Interviewer: The target is a bacterial hydrogenase maturation protease.

Target sequence: MAGSILVYGFGNPGRGDDGLGIALAEEIERRDLPDVQVETNYQLNAEDALLISEKRLVVFVDASKGISEGYALTRLQPSHTIGFTTHAMSPSSVLALCEELYQKSPETYLLEIAGQEWEMVERLSDKAKAYLQAALLSILSLLQERG

Starting binder sequence: SLLQRRKRFYLETALILHKEFPDNEYAKMMIDFVRGTSDSISADDFYPRFNDIVLKFLEVRRRER

Here is the predicted structure of the unmutated complex.
């Protein structure tokens, strides 16, 4: 039975801290929380718009090069804007496509976790592991408040 | 194959968007792209190009809203 809440972790676990999103999602999955569905992938695709259209709450989880430490939890709005250098669906783009196809805009958050190391290794850096634990507490609080 | 099943979904999606937004050239480009790909296209060749068309569709929609 699929839950009404989605935690979607993405990134490449073979590239060091780029595995942070997947790692957090797997920690949430292990807790077997009621009404929570967990998904992982190395990238987002257009079909994810259908998946999120069925949810009342969505949390995308990703590694970030743009923050130097810790994590950031941000409420997302649909974004129809593209940059000339982007070729991948972002969480905001998936949300925008969901709105265009299904006339739905689920309550959606992006949880970004600071990454330090991006080498071809299948492990998280020590700092990334610490930031992951802090982010985990934050997302659990969010899920409890909205669950 | 998995990509072939997903290509059917993407074509159906593009047809819906084209019907809803007939003046948006990128909805038609989605249709033409999916129909024009071979059954042996790799995911690495398919997704970057398809996603780029979807993102351009969304940009046109932004200007229309």
């Amino acid at each position: 039975m699929a839950g009404s809440i989605l935690v979607y972790g993405f990134g490449n676990p073979g590239r060091g801290d780029d595995g942070l999103g997947i790692a957090l999602a797997e920690e949430i999955e292990r807790r077997d929380l009621p009404d929570v569905q967990v998904e992982t992938n190395y990238q987002l695709n257009a079909e994810d718009a259908l998946l999120i259209s069925e949810k009342r709450l969505v949390v995308f989880v990703d590694a970030s090069k743009g923050i130097s430490e810790g994590y950031a939890l941000t409420r997302l709005q649909p974004s129809h804007t593209i940059g000339f250098t982007t070729h991948a669906m972002s969480p905001s783009s998936v949300l925008a496509l969901c709105e265009e196809l299904y006339q739905k805009s689920p309550e959606t958050y992006l949880l970004e976790i600071a990454g330090q190391e991006w080498e071809m290794v299948e492990r998280l850096s020590d700092k990334a592991k610490a930031y992951l634990q802090a982010a985990l507490l934050s997302i659990l609080s969010l899920l409890q408040e909205r669950g | 194959s998995l990509l072939q099943r997903r290509k059917r979904f993407y074509l159906e999606t593009a047809l819906i968007l084209h019907k809803e937004f007939p003046d948006n050239e990128y909805a038609k480009m989605m249709i033409d792209f999916v129909r024009g790909t071979s059954d042996s296209i790799s995911a690495d060749d398919f997704y970057p190009r398809f996603n780029d068309i979807v993102l351009k569709f969304l940009e046109v929609r932004r200007r229309e809203r």

Designer: The structures and outcomes described here are computed predictions, likely but not verified by measurement.

Interviewer: What does Pro48Asn do in the binder's third helix?

Designer: It is predicted to improve binding, and this mutant becomes the working design. Proline only grazes target His87, while asparagine rests against it and hydrogen bonds to target Gln43. Binder Phe50 also meets target Ala46 and binder Asn51 bonds to target Asn45, though binder Glu59 loses its backbone hydrogen bond with target His80. A polar side chain probably suits this polar patch.

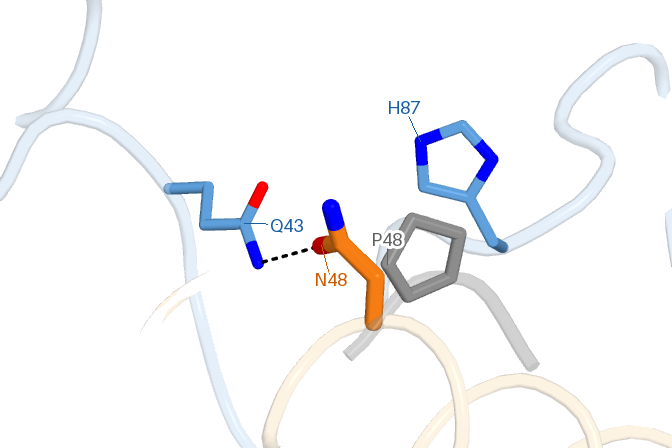
Pro48Asn beside target Gln43 and His87, with the old side chain gray, the new one orange and target residues blue. These views use one predicted model apiece and draw its polar contacts as dashes; only those that persist from model to model count as bonds in the text.

Interviewer: And Leu55Phe, further along that helix?

Designer: Predicted binding is much weaker, so leucine stays. Leucine lies against target Ile82, His87 and Met89. Phenylalanine keeps Ile82 but trades the others for target His80 and Thr81. Binder Asn51 also loses its bond to target Asn45, and binder Phe57 leaves target Glu100. The ring may be too bulky to sit where leucine does.

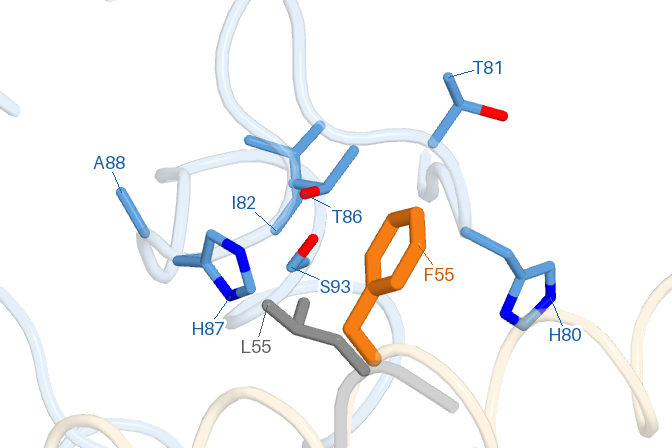
Leu55Phe with nearby target residues, including His80, Thr81, Ile82 and His87.

Interviewer: What about Val54His, next door?

Designer: This mutant is expected to be a far weaker binder and is set aside. Valine nestles against target Met89 and Leu97, both hydrophobic. With histidine, the binder cannot be placed reliably, so the new contacts are unknown. A larger, polar ring plausibly fits that greasy surface poorly.

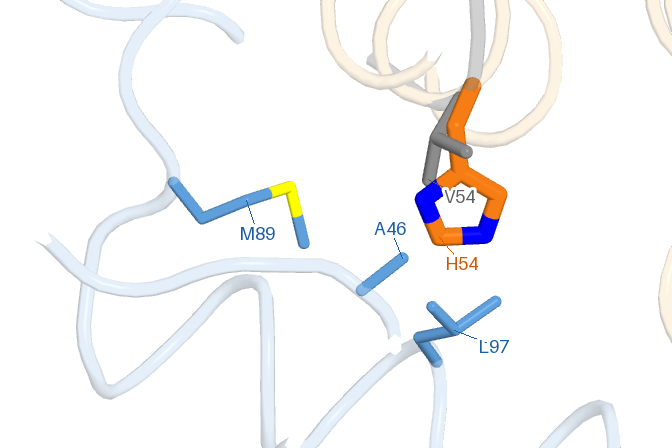
Val54His laid onto the earlier design's pose, with target Ala46, Met89 and Leu97.

Interviewer: How does Tyr47Ser fare, also in the third helix?

Designer: It is predicted to boost binding greatly and joins the working design. Tyrosine presses against target Asn45, whereas serine hardly reaches it. A contact is not automatically favorable: the large ring may crowd this target loop, and a small side chain would give it room.

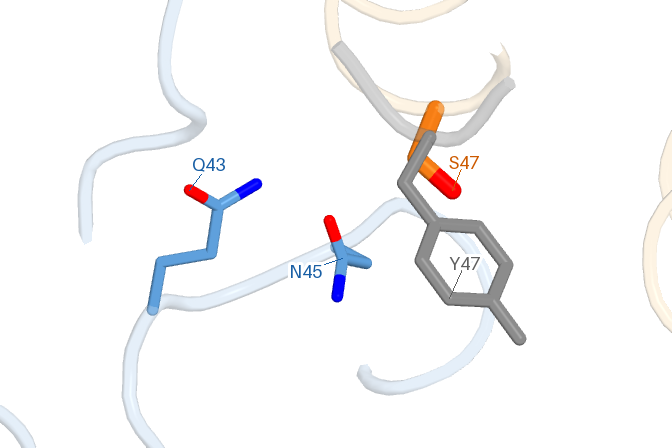
Tyr47Ser beside target Gln43 and Asn45.

Interviewer: What happens with Phe9His, in the first helix?

Designer: Predicted binding is stronger, and the replacement is carried forward. Both rings lie against target Glu47 and Leu50, so the contacts alone do not explain the gain. Histidine is smaller and more polar, and either property might help beside a charged glutamate.

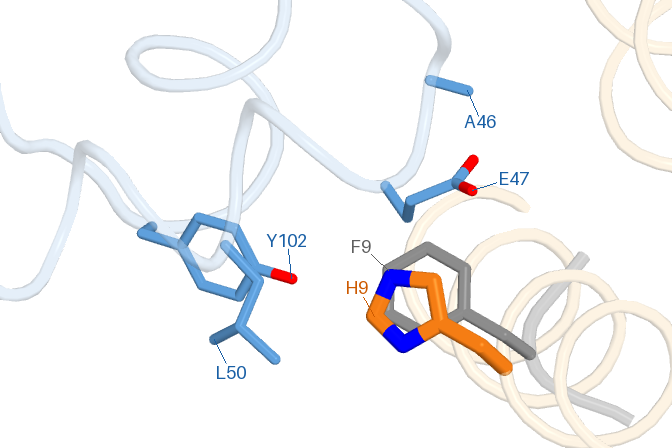
Phe9His with target Ala46, Glu47, Leu50 and Tyr102.

Interviewer: And Phe21Leu, in the loop after that helix?

Designer: It is predicted to impair binding, so phenylalanine remains. Either side chain only brushes target Glu100, but in the mutant, binder Leu58 and Arg65 both lose touch with target His80. Perhaps the aromatic ring supports the binder's own shape and so helps position other residues.

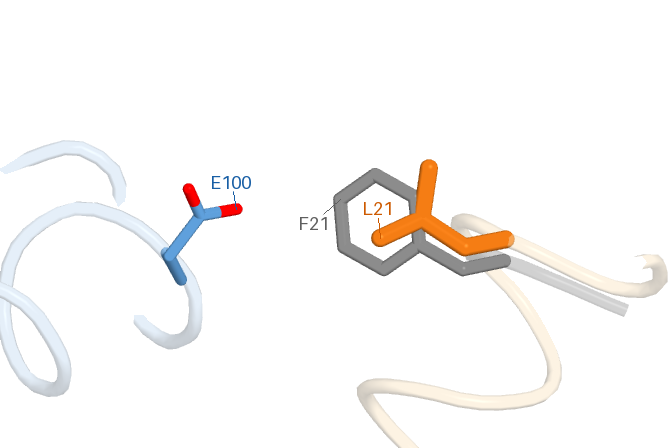
Phe21Leu beside target Glu100.

Interviewer: What does Tyr10His do in the first helix?

Designer: Predicted binding is about the same, and the working design keeps tyrosine. Histidine preserves the hydrogen bond and packing with target Glu47 but gives up target Ala46. Elsewhere, binder Asn51 settles against target Asn45, while binder Leu17 parts from target Glu100. Engaging that Glu47 may be the main job here, and either ring can do it.

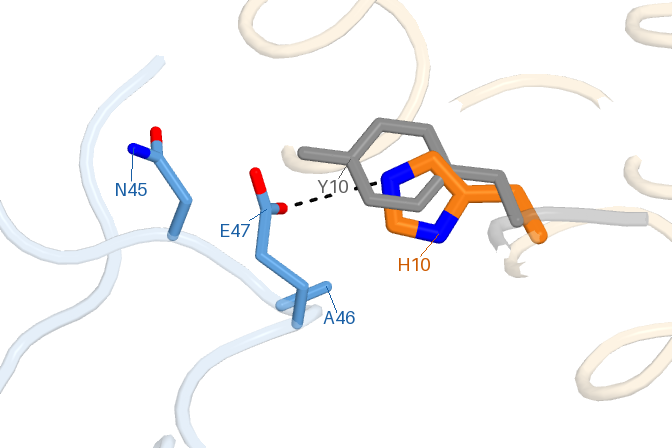
Tyr10His with target Asn45, Ala46 and Glu47.

Interviewer: Back in the third helix, what about Ser47Ala?

Designer: This mutant is expected to be a stronger binder and becomes the working design. Alanine, like serine, only skims target Asn45, so no new contact accounts for the result. Alanine generally favors helices more than serine does, and it may steady this one while staying small.

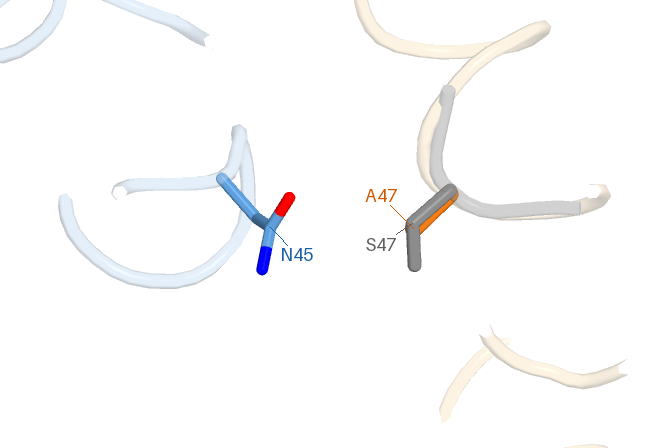
Ser47Ala beside target Asn45.

Interviewer: And Ala47Leu at the same position?

Designer: It is predicted to diminish binding sharply, so alanine stays. Leucine reaches target Asn45, which alanine scarcely does, and binder Arg6 loses its packing against target Glu47. Tyrosine and leucine both lean on that asparagine and both fare poorly, suggesting that there is little room here.

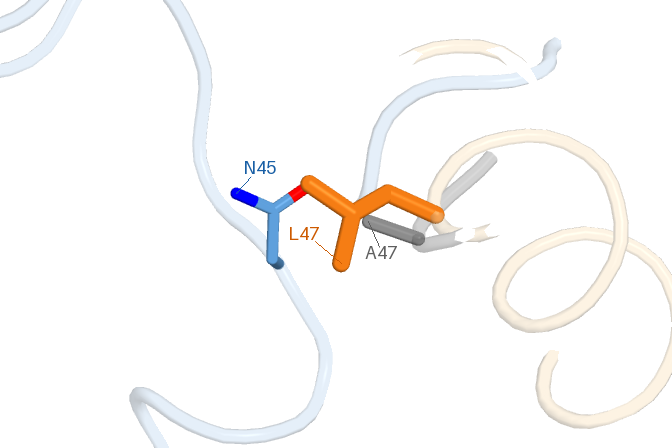
Ala47Leu beside target Asn45.

Interviewer: How does Glu59Asp fare, later in the third helix?

Designer: Predicted binding is essentially unchanged, and glutamate is retained. Glutamate rests on target Ile82, while the shorter aspartate nearly loses touch with it. Binder Asp44 also gains contact with target Tyr42. Either the contact with target Ile82 matters little, or the new one makes up for it.

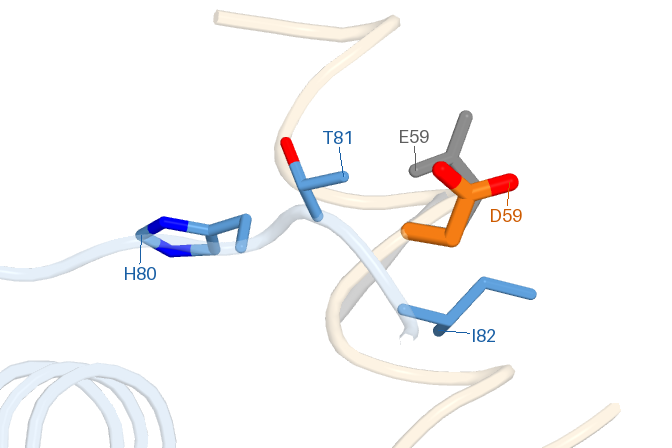
Glu59Asp with target His80, Thr81 and Ile82.

Interviewer: What does Val54Glu do in that helix?

Designer: It is predicted to impair binding severely, and valine remains. Valine's fit against target Met89 and Leu97 gives way to a complex with no dependable arrangement. Burying a charge among hydrophobic side chains is usually costly. Together with the histidine mutant, this suggests a need for something compact and nonpolar.

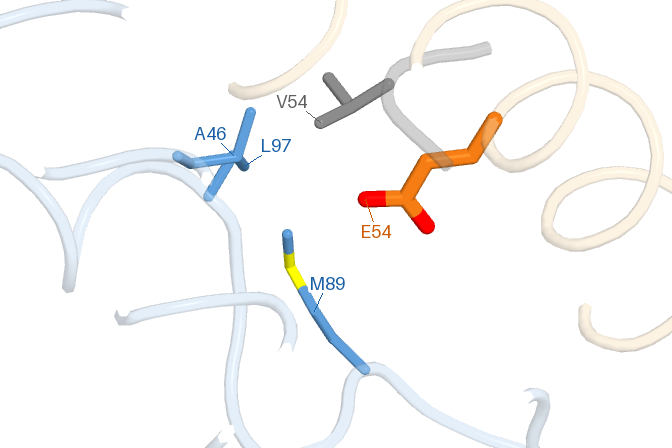
Val54Glu with target Ala46, Met89 and Leu97.

Interviewer: And His9Ile, in the first helix?

Designer: The mutant is expected to bind about equally well, so histidine stays. Isoleucine keeps the contact with target Glu47 and drops the one with target Leu50. Since a nonpolar residue matches histidine, the earlier gain over phenylalanine may owe more to reduced bulk than to polarity.

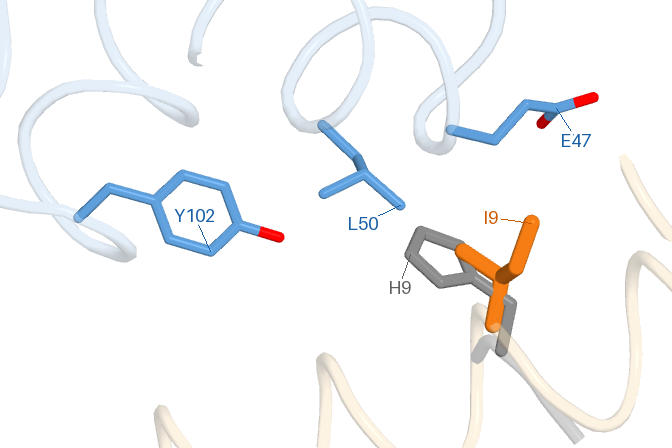
His9Ile with target Glu47, Leu50 and Tyr102.

Interviewer: What about Glu59Gln, in the third helix?

Designer: Predicted binding holds level, and the working design is unchanged. Glutamine lies against target Ile82 just as glutamate does, with similar length but no charge. Taken with the aspartate mutant, this implies that neither exact reach nor negative charge is critical here.

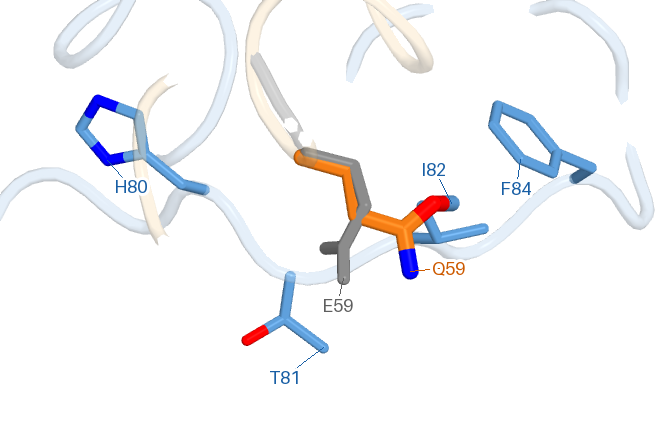
Glu59Gln with target His80, Thr81, Ile82 and Phe84.

Interviewer: How does the loop replacement Phe21Tyr fare?

Designer: It is predicted to leave binding much as it is, and is not adopted. The added hydroxyl hydrogen bonds to target Glu100, which phenylalanine only grazes. That bond may merely replace bonds to water. Tyrosine is tolerated where leucine is not, which fits a role for the aromatic ring itself.

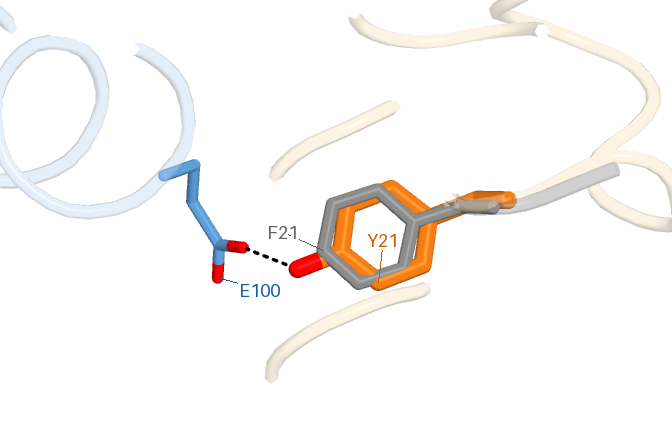
Phe21Tyr beside target Glu100.

Interviewer: What happens with Asn48Thr, in the third helix?

Designer: Predicted binding is similar, so asparagine remains. Threonine keeps the hydrogen bond to target Gln43, but target His87 loses its contacts with this position and with binder Asn51 and Asp52. In exchange, binder Asn51 bonds to the backbone of target Leu44, and binder Asp44 meets target Tyr42. The shared bond to Gln43, which proline lacks, may be what counts, though simply removing proline could also help the helix.

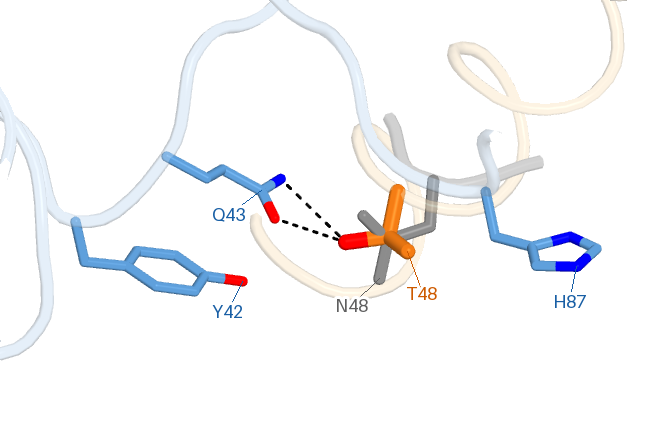
Asn48Thr with target Tyr42, Gln43 and His87.

Interviewer: And Arg61Tyr, near the end of that helix?

Designer: This mutant is expected to be a much weaker binder, and arginine stays. Arginine forms a salt bridge with target Glu100. Tyrosine touches that glutamate and target His80 but offers no positive charge. Binder Phe57 also leaves target Glu100, and binder Arg65 loses both target His80 and its salt bridge to target Glu99. Charge pairing with this acidic patch appears important.

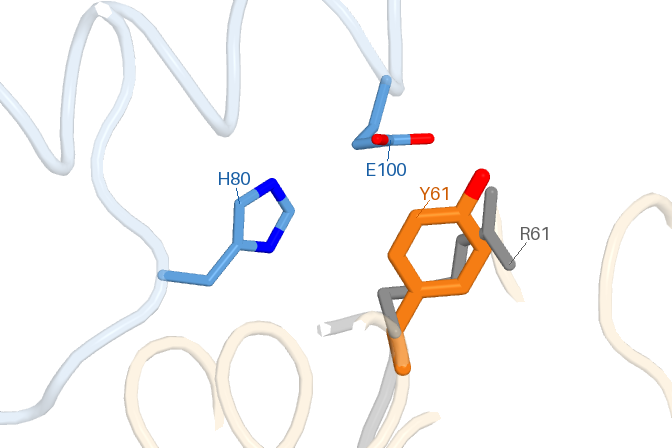
Arg61Tyr beside target His80 and Glu100.

Interviewer: What does Asn51Thr do, earlier in the same helix?

Designer: It makes little difference to predicted binding, and asparagine is kept. Asparagine hydrogen bonds to target Asn45 and the backbone of target Ala46 and His87, and also touches target Met89. Threonine gives up those bonds and lies against target His87, Ala88 and Met89, while binder Leu55 loses that methionine. Close packing may compensate for the missing polar network.

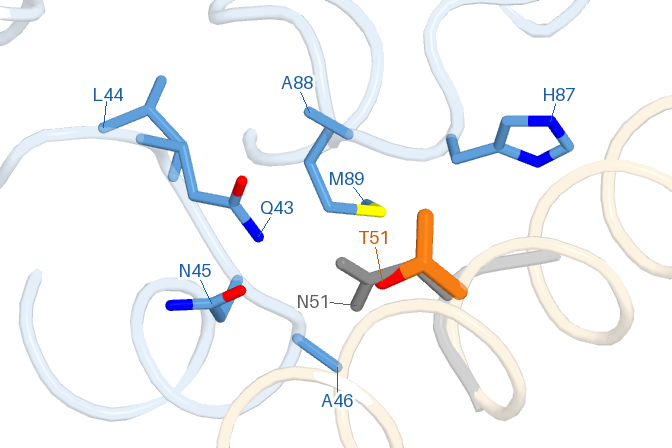
Asn51Thr with nearby target residues, including Asn45, Ala46, His87, Ala88 and Met89.

Interviewer: What about Leu58Asp, also in the third helix?

Designer: Predicted binding is far weaker, so leucine remains. Leucine sits against target His80, Ser93 and Ala96, whereas aspartate finds no lasting partner. Binder Phe57, Glu59 and Arg62 also lose target Glu100, Ile82 and His80, respectively. A short, charged side chain probably cannot fill leucine's place, and the surrounding stretch loosens.

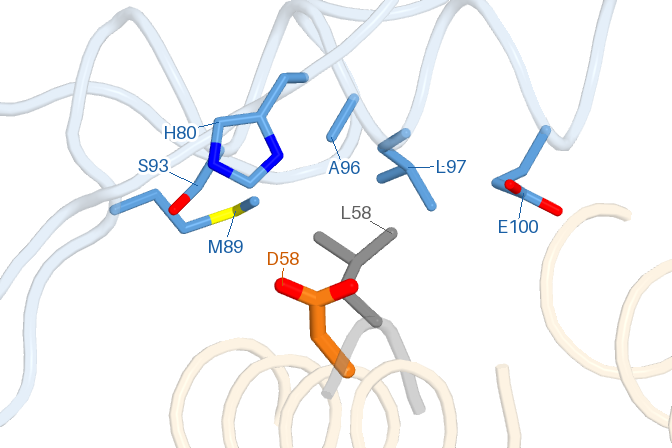
Leu58Asp with nearby target residues, including His80, Ser93, Ala96 and Leu97.

Interviewer: And Arg62Ala, a turn further along?

Designer: The mutant is expected to be a comparable binder, and the working design keeps arginine. Alanine still touches target His80, as arginine does. The long, charged side chain therefore seems dispensable here, in contrast to its salt-bridging neighbor, binder Arg61.

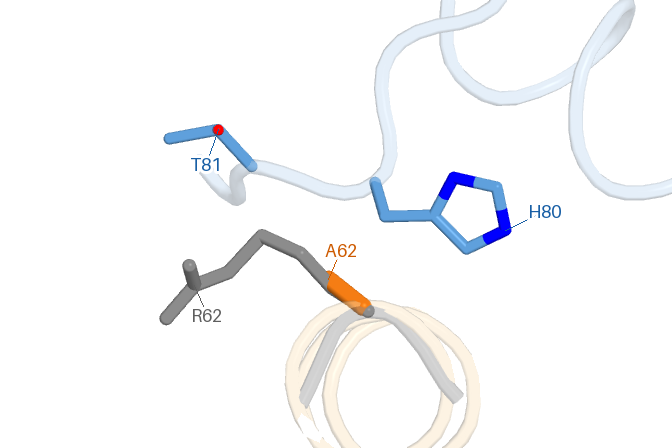
Arg62Ala beside target His80 and Thr81.

Interviewer: Which design comes out best overall?

Designer: The working design carrying Phe9His, Tyr47Ala (by way of serine) and Pro48Asn. Its predicted binding is far stronger than that of the starting design, and its interface is modelled with confidence.

Final binder sequence: SLLQRRKRHYLETALILHKEFPDNEYAKMMIDFVRGTSDSISADDFANRFNDIVLKFLEVRRRER

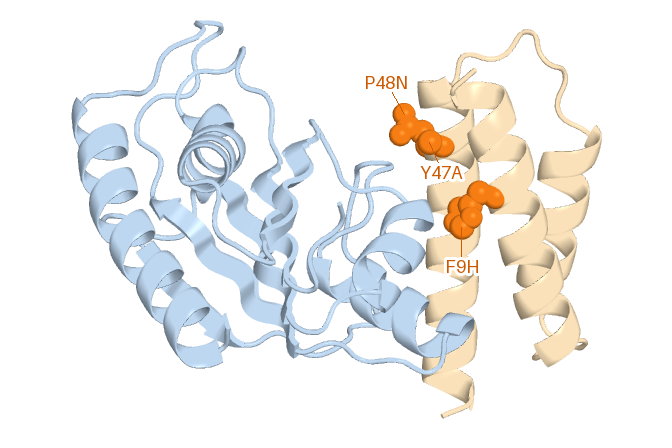
The whole final complex, with the target pale blue, the binder pale orange and side chains that differ from the start as orange spheres.

Interviewer: What does this target want from a binder?

Designer: The predictions favor an aliphatic center on the binder's third helix: Val54 against target Met89 and Leu97, Leu55 against target Met89, and Leu58 against target His80, Ser93 and Ala96. Around it, they favor positive charges facing the target's glutamates, with binder Arg61 pairing with target Glu100. Binder Arg6 pairs with target Glu47, and binder Arg65 with target Glu99 and Glu100, though no mutant tests those arginines directly.

They also favor a small residue at binder position 47, preferably alanine, and asparagine or threonine at 48 to hydrogen bond with target Gln43. Histidine or isoleucine suits binder position 9, a ring that can bond to target Glu47 suits 10, and an aromatic residue suits 21. Binder positions 51, 59 and 62 tolerate the replacements tried.

For stronger predicted binding, the things to avoid in the binder are bulk at 47, proline at 48, phenylalanine at 9 or 55, larger polar or charged residues at 54, a short acidic residue at 58, and loss of the salt bridge at 61.